# Reading a nanobody's interface with the TonB C-terminal domain

The target was the C-terminal domain of a TonB family protein from Enterobacterales. Its binding site combined a β-sheet edge with neighbouring helices, and the binder was a 125-residue nanobody.

Target sequence: MSGHQGWQSEVHQRIAKTKRYPRAALRYRSTGVSHIKVVLDSRGQVIAASLLNSSGTKILDKEALATISRAAPFPTPPETLLVDGRVEFIAPIVFDTTSI

Starting nanobody: QVQLVESGGGSVQAGGSLRLSCAASGTTRSILLRGWFRQAPGKEREGVAALLTVLGSTYYADSVKGRFTVSLDNAKNTVYLQMNSLKPEDTALYYCAAKPLWLSPRYAFVGYDYWGQGTQVTVSA

All structures and binding outcomes here were computed, not measured. Residues are numbered sequentially along each chain, without an antibody numbering scheme.

In the starting model, the nanobody's third binding loop, CDR3, made a backbone hydrogen bond with target Ile90 and reached the helix bearing Gln8, Val11 and His12. CDR1 lay near target Pro92 and Val94, and CDR2 near Leu52. Each variant introduced substitutions into the best design so far.

## Variant 1

With p.Leu32Glu + p.Val54Asp + p.Gly111Asp, predicted affinity fell sharply. Binder Leu32 in CDR1 had rested against target His35, Ile90, Ala91 and Pro92, and Val54 in CDR2 against His35, Leu52 and Asn53. Gly111 in CDR3 had only grazed the target. The variant could not be placed reliably. Burying carboxylates on a largely nonpolar surface was probably costly, although no substitution was tested alone.

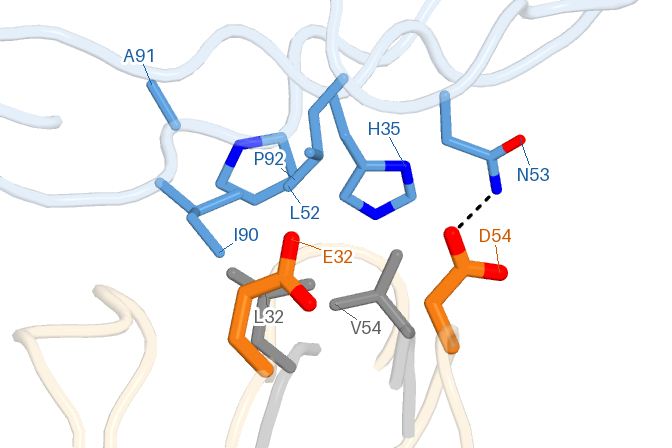
The p.Leu32Glu + p.Val54Asp substitutions, with old side chains gray, new ones orange and target residues, including His35, Leu52 and Ile90, blue. Only one of the repeated predictions is pictured each time, with dashes for its possible hydrogen bonds; the text follows the consensus of the predictions, so the two can differ.

## Variant 2

Predicted affinity fell with p.Ser30Arg + p.Tyr107Arg. Binder position 30 stayed at the rim. In CDR3, Arg107 kept tyrosine's contacts with target His4 and Leu81 and its hydrogen bond to the Thr80 backbone, so the contacts did not explain the loss.

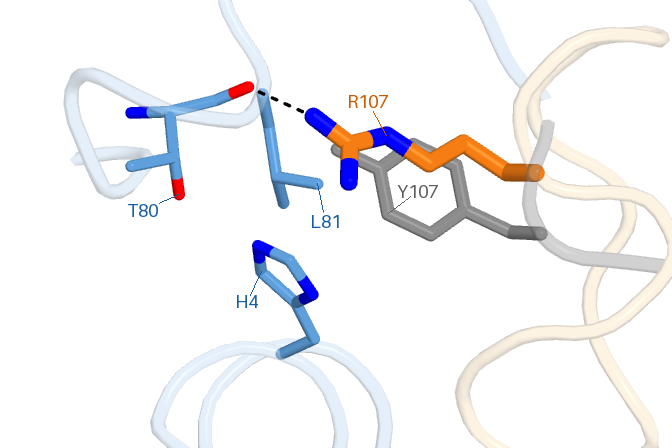
The p.Tyr107Arg substitution beside target His4, Thr80 and Leu81.

## Variant 3

The single substitution p.Leu32Phe lowered predicted affinity. Leucine's fit against target His35 and Ile90 through Pro92 gave way to an uncertain binding arrangement. Since phenylalanine is also hydrophobic, this patch seemed to select for size and shape too.

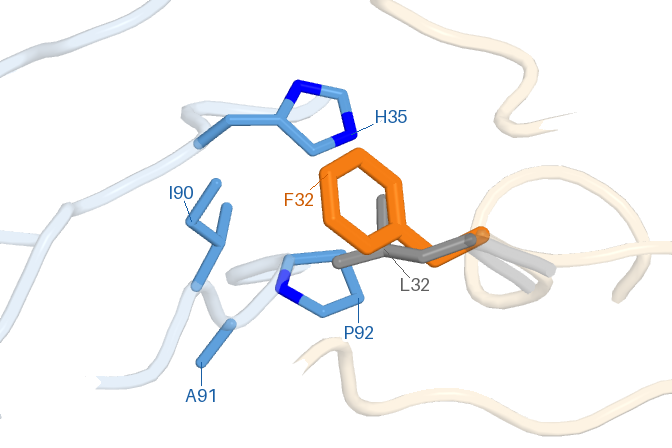
The p.Leu32Phe substitution beside target His35, Ile90, Ala91 and Pro92.

## Variant 4

Combining p.Arg29Trp + p.Trp102Ala brought a steep fall in predicted affinity. Binder Arg29 had touched target Gly32 and Val94, while binder Trp102 had met Ile90 through both packing and a backbone hydrogen bond. No dependable complex emerged. Alanine can still make backbone bonds, so lost packing at 102 or added bulk at 29 may have been responsible.

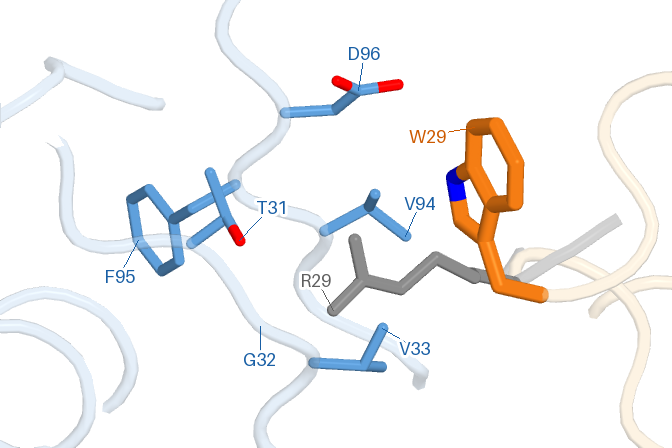
The p.Arg29Trp substitution near target Gly32, Val94 and Asp96.

## Variant 5

With p.Leu101Met + p.Tyr107Trp, predicted affinity rose, and this variant replaced the start as the best design so far. In CDR3, Met101 retained contacts with target Gln8, Val11 and Phe89. Binder Trp107 stayed against target His4 and Leu81 but lacked tyrosine's bond to Thr80, and binder Leu103 lost touch with Leu81. The broader indole ring may have covered the surface better, but the substitutions' effects could not be separated.

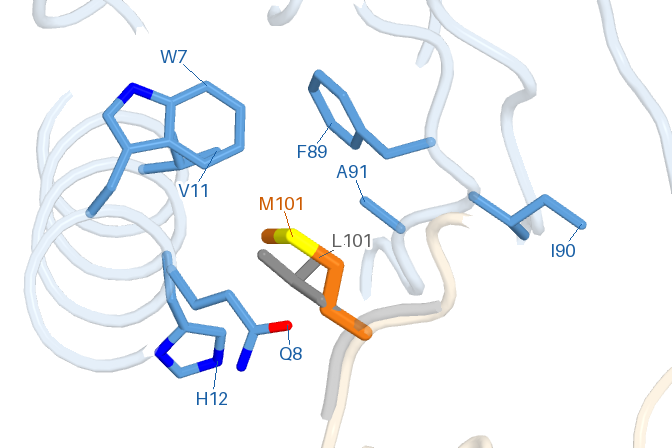
The p.Leu101Met substitution among target Gln8, Val11 and Phe89.

## Variant 6

After p.Arg29Leu + p.Leu32Gln + p.Gly111Ile, predicted affinity dropped steeply. Previously, binder Arg29 had touched target Gly32, binder Leu32 had covered the His35 and Pro92 patch, and the binder's Gly111 backbone had bonded to target Gln8. The variant had no reliable placement. Polarity at 32 or crowding at 111 were plausible causes, as was losing the arginine.

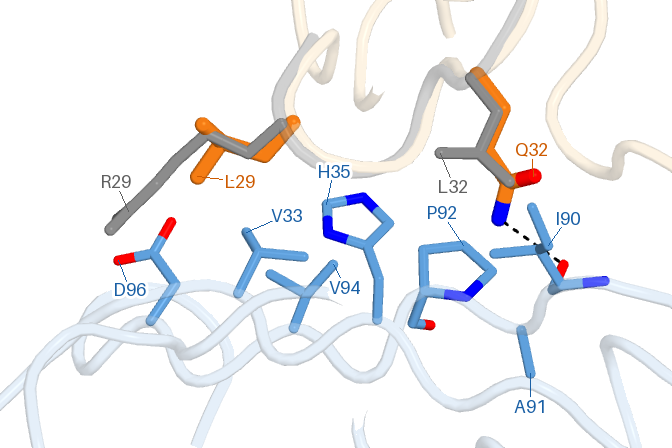
The p.Arg29Leu + p.Leu32Gln substitutions near target Val33, His35, Pro92 and Asp96.

## Variant 7

The substitution p.Pro100His left predicted affinity essentially unchanged and was not kept. Like proline, the CDR3 histidine lay against target His12. Binder Met101 gained contact with target Ala91, while binder Gly111 and Asp113 lost hydrogen bonds to Gln8 and Gln5, respectively. These shifts may have cancelled out.

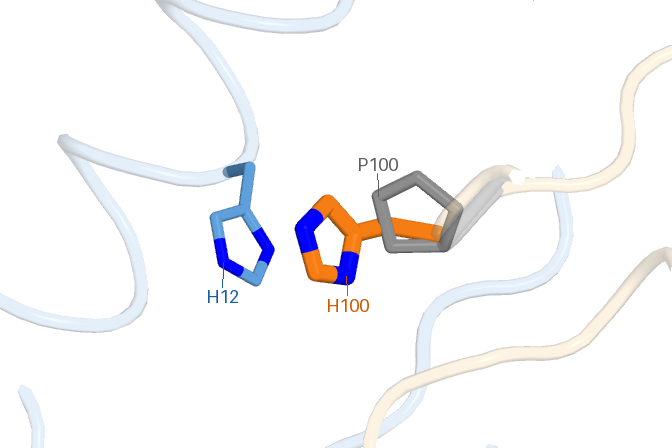
The p.Pro100His substitution beside target His12.

## Variant 8

Predicted affinity held steady with p.Ser30Thr, so serine stayed. Either CDR1 residue only brushed target Pro92 and Val94, probably leaving the extra methyl group little to do. Binder Arg29 gained contact with target Val33 without evident benefit.

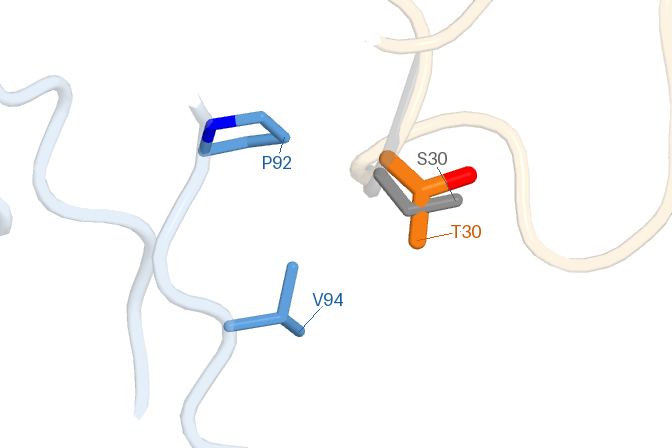
The p.Ser30Thr substitution near target Pro92 and Val94.

## Variant 9

Together, p.Lys99Gln + p.Pro100His + p.Trp102Phe raised predicted affinity, and all were carried forward. In CDR3, Gln99 formed a hydrogen bond to target Gln8, which lysine had scarcely reached. Binder His100 remained against target His12, and Phe102 kept the backbone bond to Ile90, though not the packing in this model.

Elsewhere, binder Arg29 gained contact with target Val33 and a salt bridge to Asp96. Binder Leu103 traded target Phe89 for Leu81, and Gly111 lost its bond to Gln8. The new polar pairings may have helped, but no single substitution could take the credit.

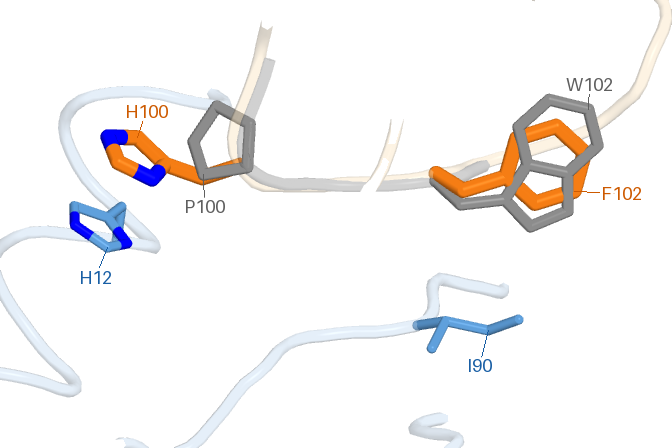
The p.Pro100His + p.Trp102Phe substitutions beside target His12 and Ile90.

## Variant 10

With p.Arg106Lys, predicted affinity hardly moved, and arginine was retained. This CDR3 residue had only skimmed target Thr80, and lysine found no consistent partner. Despite packing shifts at binder Phe102 and Leu103, the swap seemed too conservative and peripheral to matter.

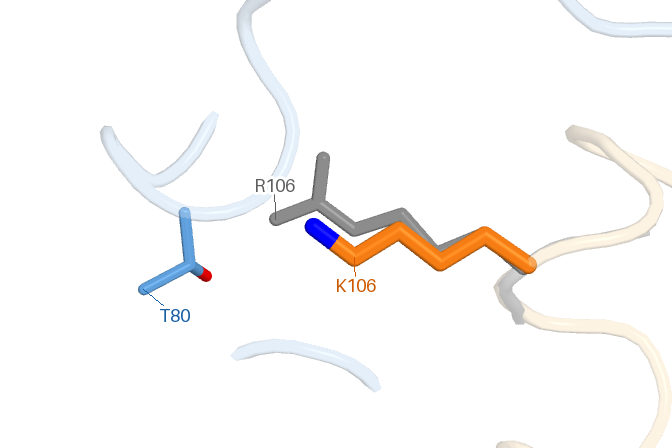
The p.Arg106Lys substitution near target Thr80.

## Variant 11

The reversion p.Met101Leu raised predicted affinity and became the best design so far. Binder Leu101 met target Gln8, Val11 and Phe89, as methionine had, and added Ala91. Binder Leu103 also regained Phe89. Branched, less flexible leucine probably fitted better between helix and strand. In hindsight, this pointed to Trp107 as the useful part of variant 5, although the surrounding loop had since changed.

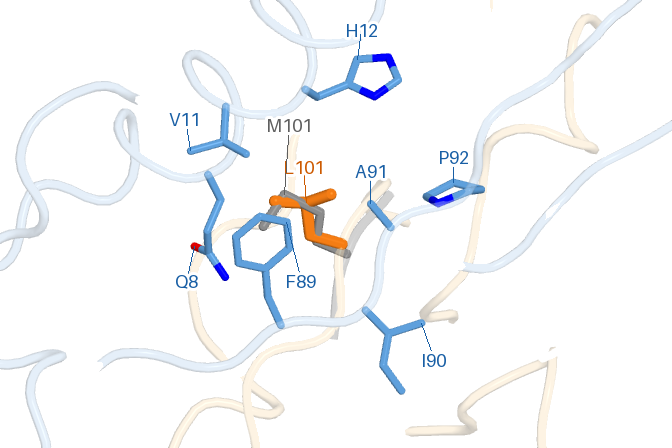
The p.Met101Leu substitution among target Gln8, Val11, Phe89 and Ala91.

## Variant 12

Predicted affinity fell markedly with p.Arg29Pro + p.Phe102His. Binder Pro29 touched target Val94 but lacked arginine's Val33 contact and Asp96 salt bridge. Binder His102 preserved the backbone bond to target Ile90, yet lost the packing that Phe102 showed in the best design so far. Removing the charge pair and the nonpolar cover could both have contributed.

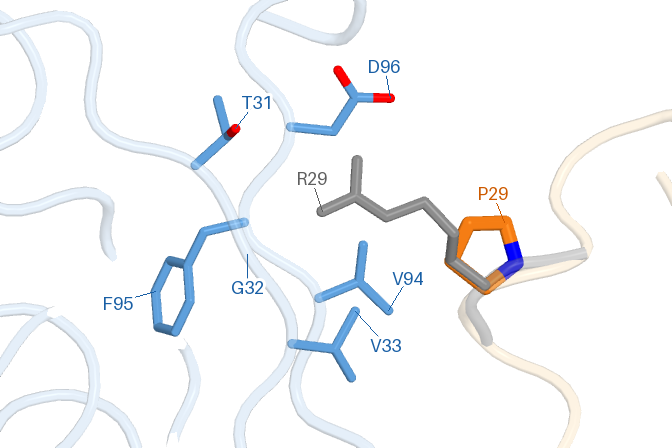
The p.Arg29Pro substitution near target Val33, Val94 and Asp96.

## Variant 13

The combination p.Ser30Gly + p.Leu55Phe + p.Phe102Glu lowered predicted affinity. Binder Gly30 remained peripheral, while in CDR2, Phe55 reached target Ile90, whereas leucine had grazed Leu52. Binder Val54 exchanged Asn53 for Ile90, His100 gained a hydrogen bond to target His12, and Glu102 kept phenylalanine's contacts. The contacts alone did not explain the fall; placing a charge against hydrophobic Ile90 may have outweighed the gains.

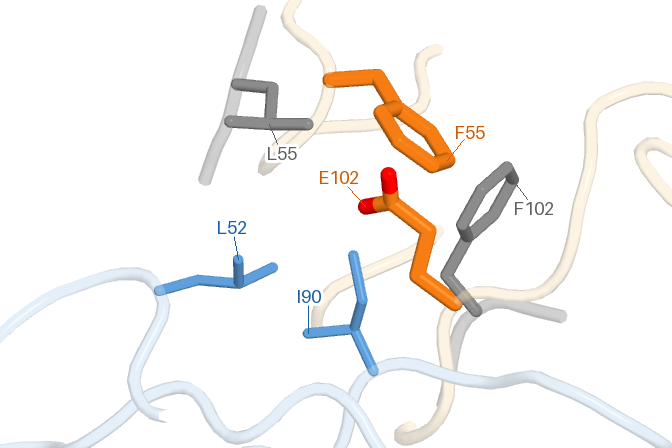
The p.Leu55Phe + p.Phe102Glu substitutions beside target Leu52 and Ile90.

## Variant 14

With p.Arg29Lys + p.Leu32Val + p.Leu101Pro came a large fall in predicted affinity. Binder Lys29 preserved the salt bridge to target Asp96. However, Val32 retained only target Pro92, Pro101 retained only target Gln8, and binder Leu103 lost Phe89. Shortening the leucines, with the resulting loss of hydrophobic packing, seemed the likeliest cause.

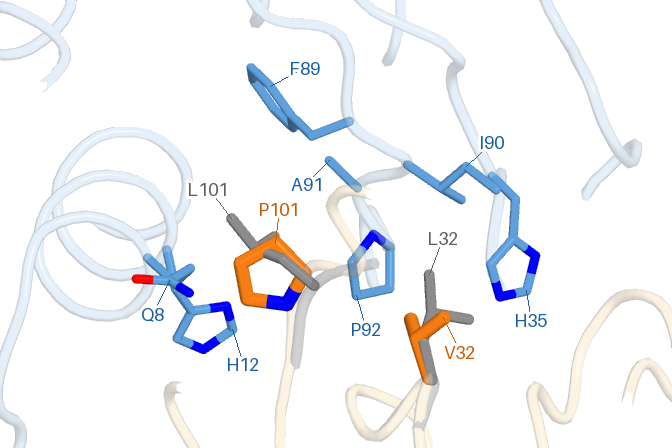
The p.Leu32Val + p.Leu101Pro substitutions near target Gln8, His35, Phe89 and Pro92.

## Variant 15

Introducing p.His100Phe + p.Phe102Tyr + p.Trp107Tyr cut predicted affinity sharply. Binder positions 100 and 102 kept their contacts with target His12 and Ile90. Binder Tyr107 stayed against Leu81 and replaced packing against target Thr80 with a bond to its backbone, while binder Arg29 lost Val33. These modest shifts did not account for so large a fall.

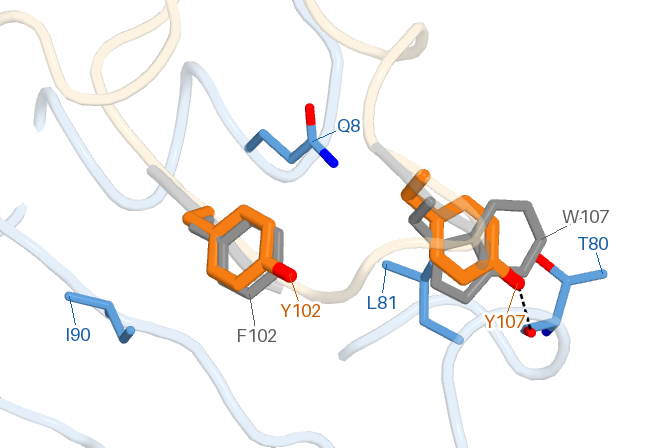
The p.Phe102Tyr + p.Trp107Tyr substitutions near target Thr80, Leu81 and Ile90.

## Variant 16

Predicted affinity fell on reverting with p.His100Pro. Either residue touched target His12, but binder Arg29 lost its salt bridge to target Asp96, suggesting an indirect effect on how the nanobody sat. Histidine had been neutral in variant 7, so its value apparently depended on its neighbours.

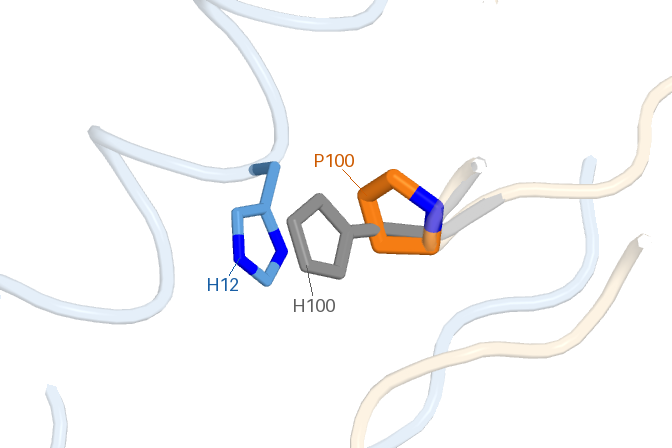
The p.His100Pro substitution beside target His12.

## Variant 17

On its own, p.Leu101Ser sent predicted affinity far lower. Binder Ser101 kept target Gln8 but lost Val11, Phe89 and Ala91. New contacts from binder Ser30 to target Pro92 and from binder Asp113 to Gln5 did not compensate. Small, polar serine probably left the hydrophobic space unfilled.

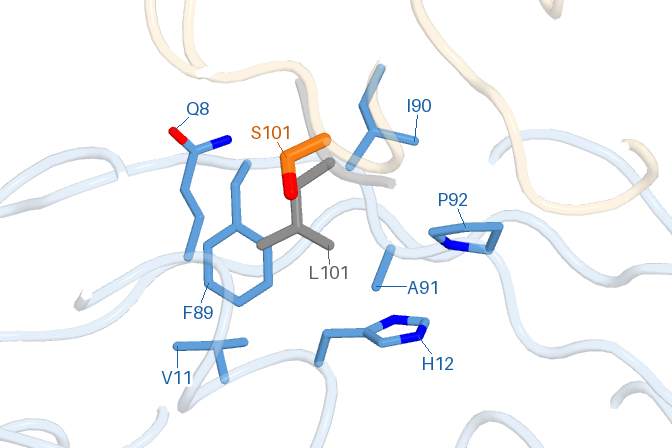
The p.Leu101Ser substitution among target Gln8, Val11, Phe89 and Ala91.

## What this target wants from a binder

The best design overall was variant 11, with predicted affinity far above the start and a confidently modelled interface. It carried p.Lys99Gln + p.Pro100His + p.Trp102Phe + p.Tyr107Trp.

Final nanobody: QVQLVESGGGSVQAGGSLRLSCAASGTTRSILLRGWFRQAPGKEREGVAALLTVLGSTYYADSVKGRFTVSLDNAKNTVYLQMNSLKPEDTALYYCAAQHLFLSPRWAFVGYDYWGQGTQVTVSA

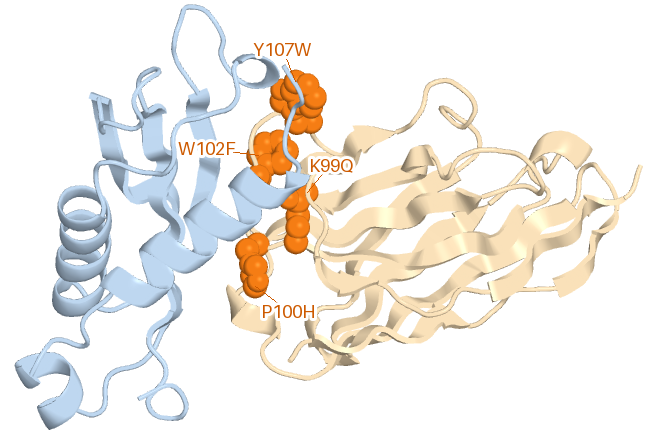
The final complex, with the target pale blue, the binder pale orange and side chains that differ from the start as orange spheres.

The predictions favored leucine at binder position 32, against target His35 and Ile90 through Pro92, and at 101, against Val11, Phe89 and Ala91. They also favored a design in which binder Phe102 covered target Ile90 while bonding to its backbone, with Leu103 and Trp107 extending the hydrophobic surface toward target Leu81.

Around this core, the preferred design paired binder Arg29 with target Asp96, Gln99 with target Gln8, and His100 with target His12. Support for the choices at 29, 99, 102 and 107 came only from combined substitutions.

The predictions argued against a bulky ring at 32, a small polar residue at 101, and proline at 100 in the final loop. Less directly, they disfavored acidic side chains on the nonpolar sheet surface and loss of the positive charge at 29. Conservative changes at rim positions 30 and 106 made little difference.